Editing a nanobody against the soluble interferon alpha/beta receptor OPG204

Target, OPG204 from Acanthomorphata (possibly a single domain): MCSSVSQDDSPKIFGPRYVRIKAHPGEQLFLHCEAFANPKDVTLIYWLVNGSFPEDLLCSDRIVESEESTLDNGAVLQRSLMLKNVTSEDFKSNFTCVVTNAAGMTQKNILLVARGKKRKHFTSRQ

Starting nanobody, 126 residues: DVQLVESGGGLVQAGGSLRVSCAASGRTSSITAVGWFRQAPGKEREFVAAIIFIVDSAYYADSVKGRFTISRDSAKNTVYLQMNSLKPEDTAVYYCAASVNPYYSRINRDDDYDYWGQGTQVTVSS

The two are predicted to dock like this:
């Protein structure tokens, strides 16, 4: 007999739990987090930077958390983190999206990595 | 797949106004951001404005801030760029572009936009 019980109620984040994102200093960058939610339950989604809430950081106006939003009648929660200006210190930081409900907690960890000099300044193409 | 069609370009006198539109079709629910870029003859393509759907926020290049407004009508799957106080240096082909990246968005980098329209000519005469 197969049954789906409380173990399946733990929150689920879309995509891999460990993500490296290529970036350059000076870029404006949004980090996105999406999670599957049961609309009948309370599910929280939020960001941490090195374990701290963005509003508690010393330079808090540079790193800003978006309002929570929903898709599919509450089945998908979204929350983004804006880096207004990527700094060299951001490459040493761990950006964590946390999703939690009564059944448990799941995290998505993002690290920024520097790319080699193949990128053009100011979004050039062609 | 997503298809973008710009419209509304034309000839306008300096100081005038013009609204260009970007109509999206196809899998429009996957779009996370729309940006406007422009390219004048002999110049590199440059960022103009973007709207990031998840955070419902608009961002502008310094050269157009206070004069241009980006907005969207999600019911019509259309993004607008209202251009006021136009100057001859605003003369260019205006392109809209869409990102479908669920993990991150870069506001002013054209290599992070996945789908592009064919462009609409805006000419500002003195």
């Amino acid at each position: 007999m197969c049954s789906s019980v409380s173990q399946d109620d733990s929150p689920k984040i879309f995509g891999p739990r460990y993500v490296r994102i290529k970036a350059h200093p000076g870029e404006q960058l949004f980090l996105h987090c999406e999670a599957f939610a049961n609309p009948k339950d309370v599910t929280l989604i939020y960001w941490l930077v090195n374990g701290s809430f963005p509003e508690d950081l010393l330079c808090s106006d540079r790193i800003v958390e978006s309002e929570e939003s929903t898709l599919d009648n509450g089945a998908v929660l979204q929350r983004s983190l804006m880096l207004k200006n990527v700094t060299s210190e951001d490459f040493k930081s761990n950006f964590t999206c946390v999703v939690t409900n009564a059944a448990g907690m799941t995290q998505k960890n993002i690290l920024l990595v520097a790319r080699g000099k193949k990128r053009k300044h100011f979004t050039s193409r062609q | 797949d997503v298809q973008l069609v710009e419209s509304g370009g034309g000839l306008v006198q300096a100081g005038g106004s013009l609204r260009v539109s970007c109509a999206a079709s196809g899998r429009t629910s996957s779009i996370t951001a729309v940006g406007w870029f422009r390219q004048a003859p002999g110049k590199e393509r440059e960022f103009v404005a973007a709207i990031i759907f998840i955070v419902d926020s608009a961002y502008y290049a310094d050269s157009v801030k206070g004069r241009f407004t980006i907005s969207r009508d999600s019911a019509k799957n259309t993004v607008y760029l209202q251009m006021n106080s136009l100057k001859p240096e605003d003369t260019a082909v205006y392109y809209c572009a869409a990102s479908v990246n669920p993990y991150y968005s870069r506001i002013n980098r054209d290599d992070d936009y996945d789908y592009w329209g064919q462009g609409t000519q805006v000419t500002v005469s003195s």

The site centered on the target strand running from Leu29 to His32, flanked by Phe14, Pro16, Ile21, Glu27 and Met82. The nanobody's CDR3 paired with this strand through backbone hydrogen bonds, while CDR2 lay against the target's Phe30. Residues are numbered sequentially along each chain, not by an antibody scheme.

All structures and binding changes here are computational predictions, not experimental observations. Each step edited the nanobody and was compared with the template, the best design up to that point.

Step 1. D110F replaced a CDR3 aspartate that had no stable contact with the target. The variant performed about the same as the template in silico and was not kept. Phe110 found no lasting partner either, which probably explains why trading a charge for a ring mattered so little.

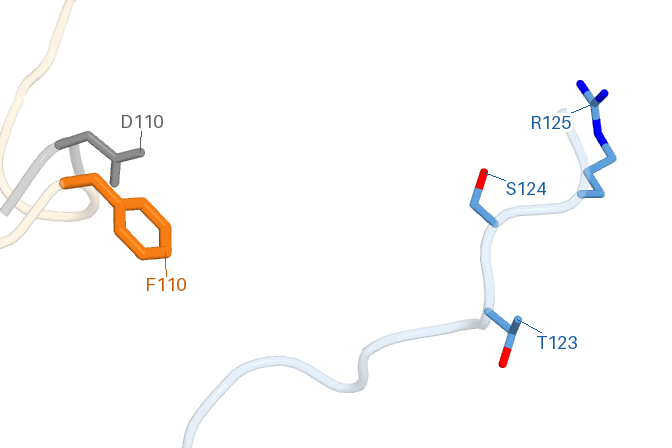
D110F near target Thr123, Ser124 and Arg125, with the old side chain in gray, the new one in orange and target residues in blue. Each close-up shows one of several predicted models, with close polar atoms joined by dashes; the text counts only contacts that most of the models share.

Step 2. A33G removed the methyl group from a CDR1 alanine that did not engage the target. The edit was computed to be favorable and entered the template. Gly33 made no contact itself, but the nanobody's Arg109 gained a hydrogen bond to target His24, while Pro102 left target Phe14. The effect was presumably indirect, perhaps through how the loops settled.

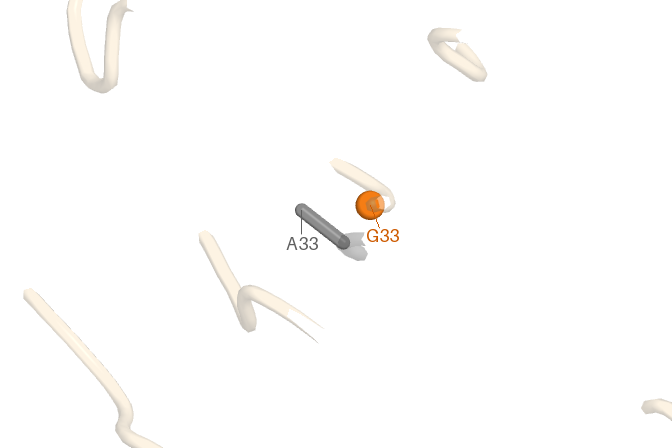
A33G, with no target residue close enough to be drawn.

Step 3. R106V changed a CDR3 arginine that lay against target Glu27, formed a salt bridge with it and hydrogen-bonded to the backbone of target Lys22. This variant underperformed in silico, so Arg106 stayed. Valine still touched Glu27 but could make neither polar interaction, a likely cost in this template.

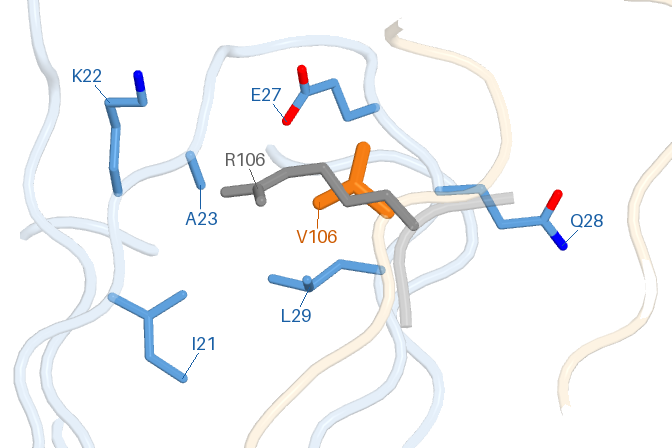
R106V beside target Lys22, Glu27 and Leu29.

Step 4. S105I altered a CDR3 serine that paired backbone to backbone with target Phe30 and also hydrogen-bonded to target His32. Computed to be strongly favorable, the edit was carried forward. Ile105 retained only the backbone bond, but its neighbors rearranged: Ile54 gained contact with Phe30 and Ile107 with target Met82, while Tyr59 left Phe30 and Arg106 lost its packing and salt bridge with Glu27. A β-branched, nonpolar residue may have steadied the strand pairing and improved the surrounding fit.

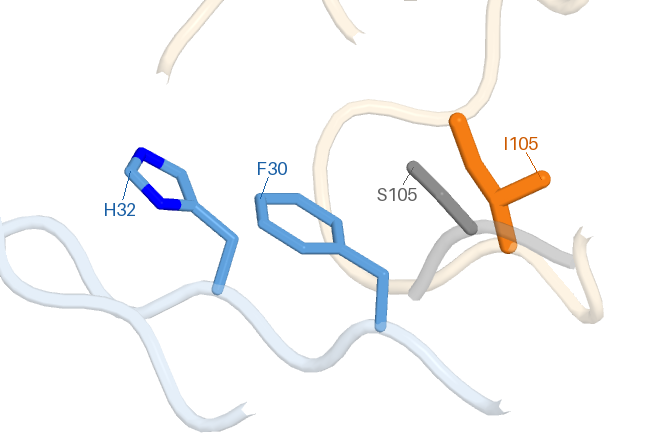
S105I beside target Phe30 and His32.

Step 5. I105H replaced the new isoleucine, whose contact was the backbone bond to target Phe30. Histidine underperformed it in silico and was dropped. The hydrogen bond to target His32 returned, as did the Arg106 salt bridge and the Tyr59 contact with Phe30, but the packing gained by Ile54 and Ile107 disappeared. That nonpolar packing seemed to be worth more than the restored interactions.

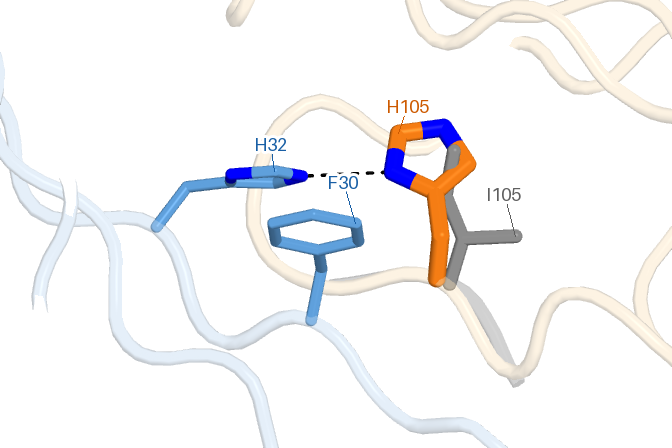
I105H beside target Phe30 and His32.

Step 6. I52E put an acid in place of a CDR2 isoleucine that rested on target Phe30 in the template. The edit was computed to be strongly unfavorable and was discarded. The variant could not be placed reliably on the target, plausibly because a carboxylate is costly to bury against an aromatic ring.

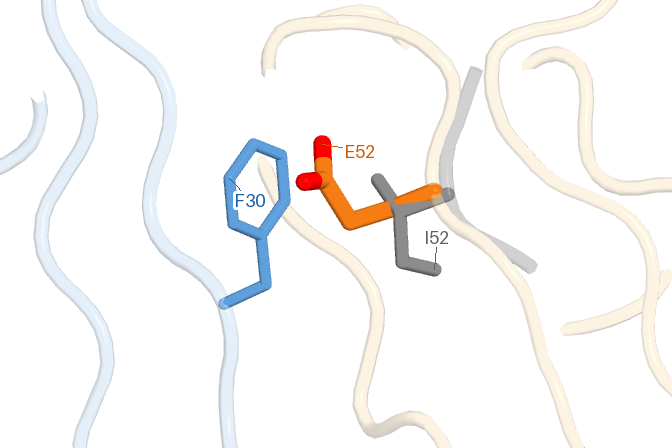
I52E near target Phe30.

Step 7. Y104M exchanged the CDR3 tyrosine that sat against target Ile21, Leu29 and Leu31. It underperformed by a wide margin in silico, and the template stood. No dependable binding geometry emerged. Methionine is hydrophobic too, so this patch probably needed the breadth and rigidity of a ring.

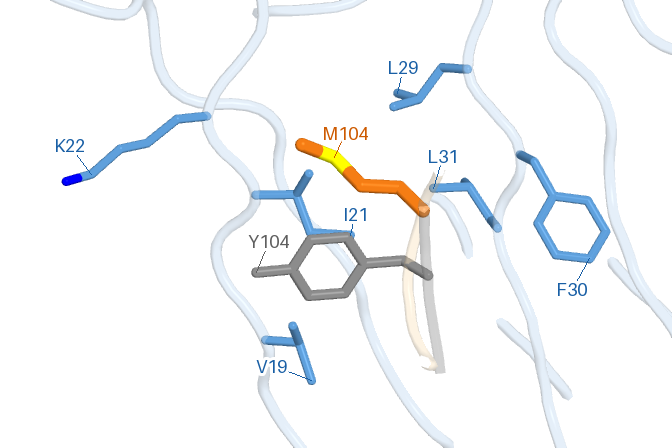
Y104M among target Val19, Ile21, Leu29 and Leu31.

Step 8. Y59G stripped the side chain from a CDR2 tyrosine in contact with target Met82. The change was computed to be unfavorable and was not retained. Gly59 only grazed target Gln28, and although Ile54 reached target Gln78, Ile107 lost both Phe30 and Met82. The ring may have buttressed Ile107 as well as covering Met82.

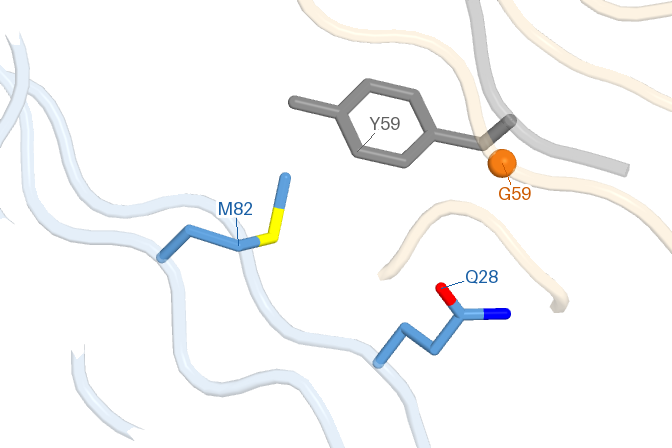
Y59G near target Gln28 and Met82.

Step 9. Y103F removed the hydroxyl from a CDR3 tyrosine that lay on target Gly15 and Pro16 and paired with the backbone of target His32. The computed effect was neutral, and Tyr103 stayed. Phenylalanine preserved all these contacts, suggesting that the hydroxyl contributed little.

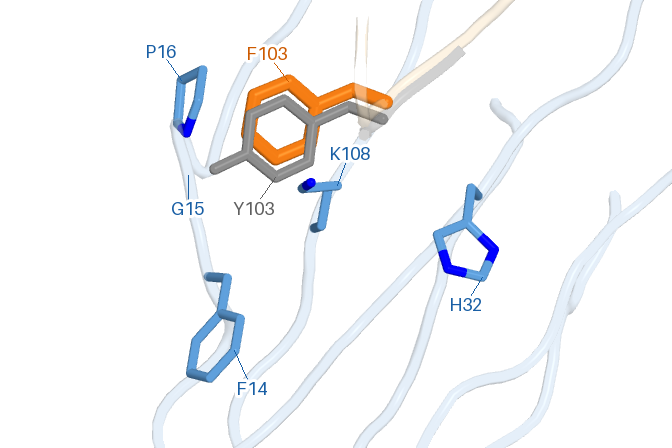
Y103F beside target Gly15, Pro16 and His32.

Step 10. I52W enlarged the CDR2 residue resting on target Phe30. In silico it greatly underperformed the template and was set aside. Trp52 touched both Phe30 and His32, but the nanobody shifted: Ile54 traded Phe30 for target Gln78, and Asn108 lost its hydrogen bond to the backbone of target Gln28. The indole was probably too large for the space.

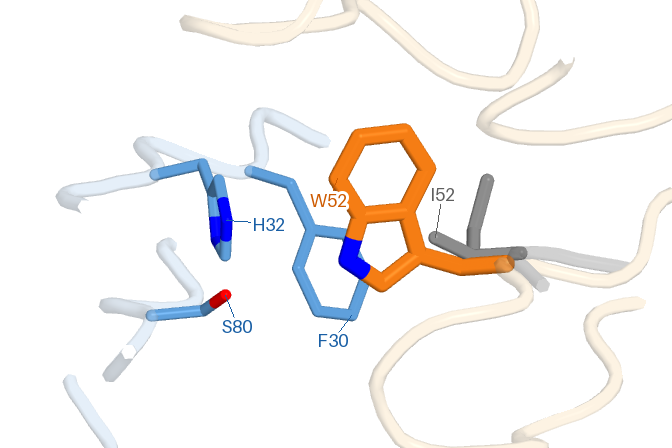
I52W beside target Phe30, His32 and Ser80.

Step 11. Y59D substituted a short acid for the tyrosine covering target Met82. This was computed to be highly unfavorable, so Tyr59 remained. Asp59 contacted target Gln28 instead. Like glycine, it gave up Met82, and a charge beside this nonpolar cluster may have added a further penalty.

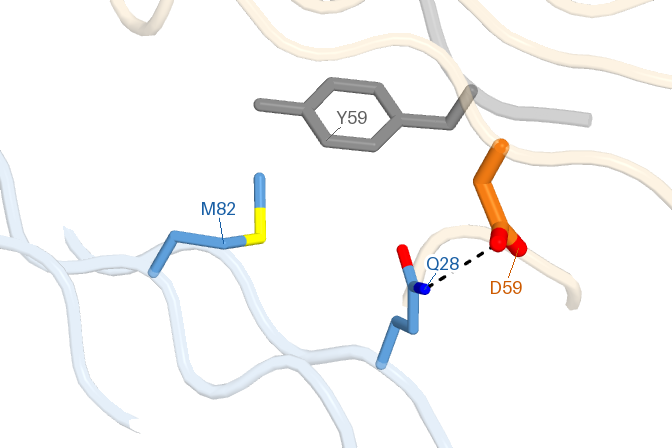
Y59D near target Gln28 and Met82.

Step 12. Y103V shortened the side chain that lay over target Gly15 and Pro16. The variant underperformed in silico and went no further. Its backbone bond to target His32 survived, but valine no longer reached that loop, and neighboring Tyr104 lost target Leu31. Together with the phenylalanine result, this pointed to the ring as the useful part.

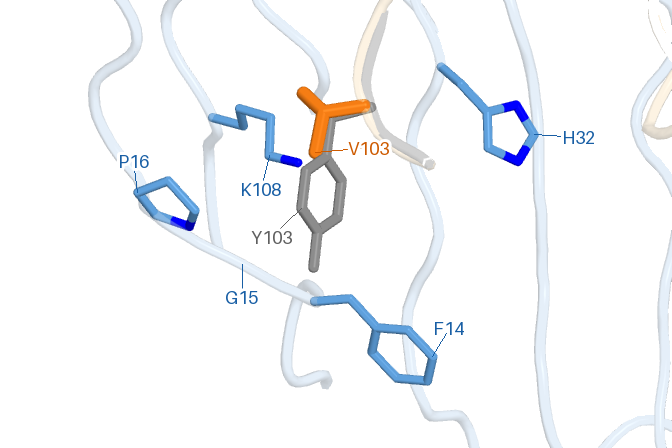
Y103V near target Gly15, Pro16 and His32.

Step 13. I105D placed an acid at the position paired with the backbone of target Phe30. Computed to be very unfavorable, it left the template unchanged. No trustworthy complex was predicted. Aspartate is a poor strand former and is costly to desolvate, and either property could have disrupted the pairing.

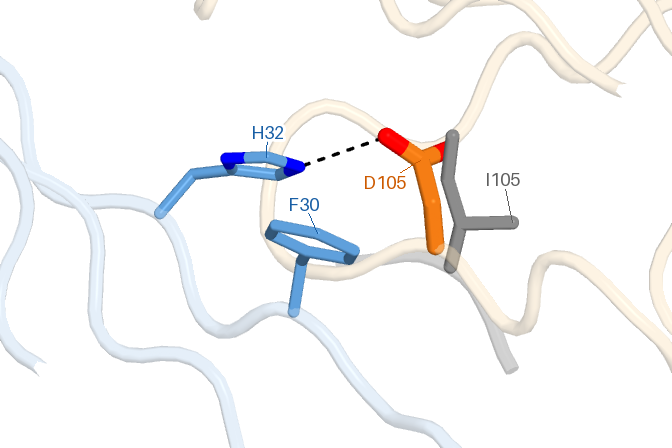
I105D near target Phe30 and His32.

Step 14. V55R introduced a long, positive side chain where a CDR2 valine touched target Phe30. It underperformed severely in silico and was not adopted. With no reliable placement of the variant, the cause was uncertain, though both bulk and charge would be awkward against that ring.

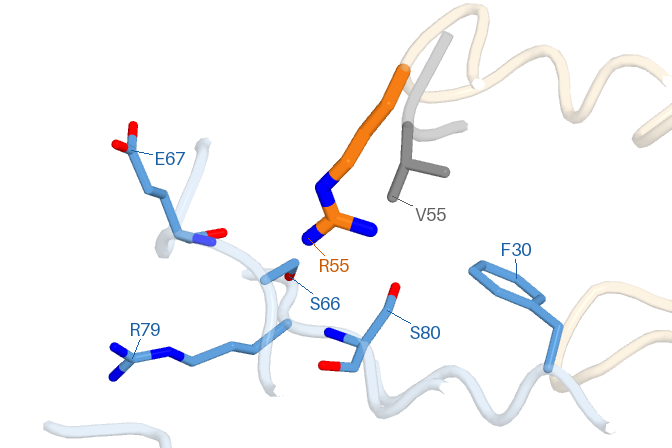
V55R laid onto the template's pose, near target Phe30, Ser66, Glu67 and Ser80.

Step 15. R106V was tried again, now in a template containing Ile105, where Arg106 held only its hydrogen bond to the backbone of target Lys22. The variant outperformed the template in silico and replaced it. Val106 rested on target Glu27, and Asn108 gained contact there too. Unlike in step 3, arginine had no salt bridge to lose, so a compact, strand-favoring residue was probably the better bargain.

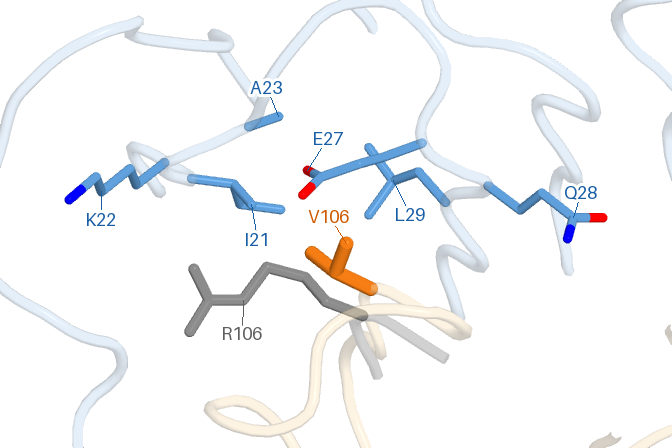
R106V beside target Lys22, Glu27 and Gln28.

The best design overall combined A33G, S105I and R106V. It far outperformed the starting nanobody in silico, and its interface was predicted with confidence.

Final nanobody: DVQLVESGGGLVQAGGSLRVSCAASGRTSSITGVGWFRQAPGKEREFVAAIIFIVDSAYYADSVKGRFTISRDSAKNTVYLQMNSLKPEDTAVYYCAASVNPYYIVINRDDDYDYWGQGTQVTVSS

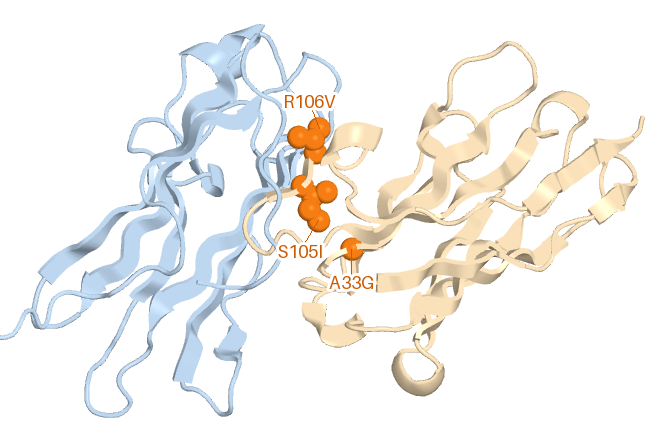
The final complex, with the target in pale blue, the nanobody in pale orange and side chains that differ from the start as orange spheres.

For this target, the predictions favored a CDR3 paired with the backbone of target Gln28, Phe30 and His32 and surrounded by close nonpolar packing. Nanobody position 103 needed an aromatic ring, tyrosine or phenylalanine, over target Gly15 and Pro16, and 104 did best with tyrosine against target Val19, Ile21 and Leu31. Isoleucine was preferred at 105, and with it in place, valine at 106. The nanobody's Ile52, Ile54, Val55 and Ile107 enclosed target Phe30, while Tyr59 joined Ile107 on target Met82. At the polar edge, the nanobody's Arg109 engaged target His24, Glu27 and the Lys22 backbone, though it was never varied. Away from the contact surface, glycine was favored over alanine at 33.

The predictions argued against acids at 52, 59 and 105, arginine at 55, excess bulk at 52, and loss of the rings at 59, 103 and 104. They also did not favor restoring polar bonds at the expense of packing around target Phe30 and Met82.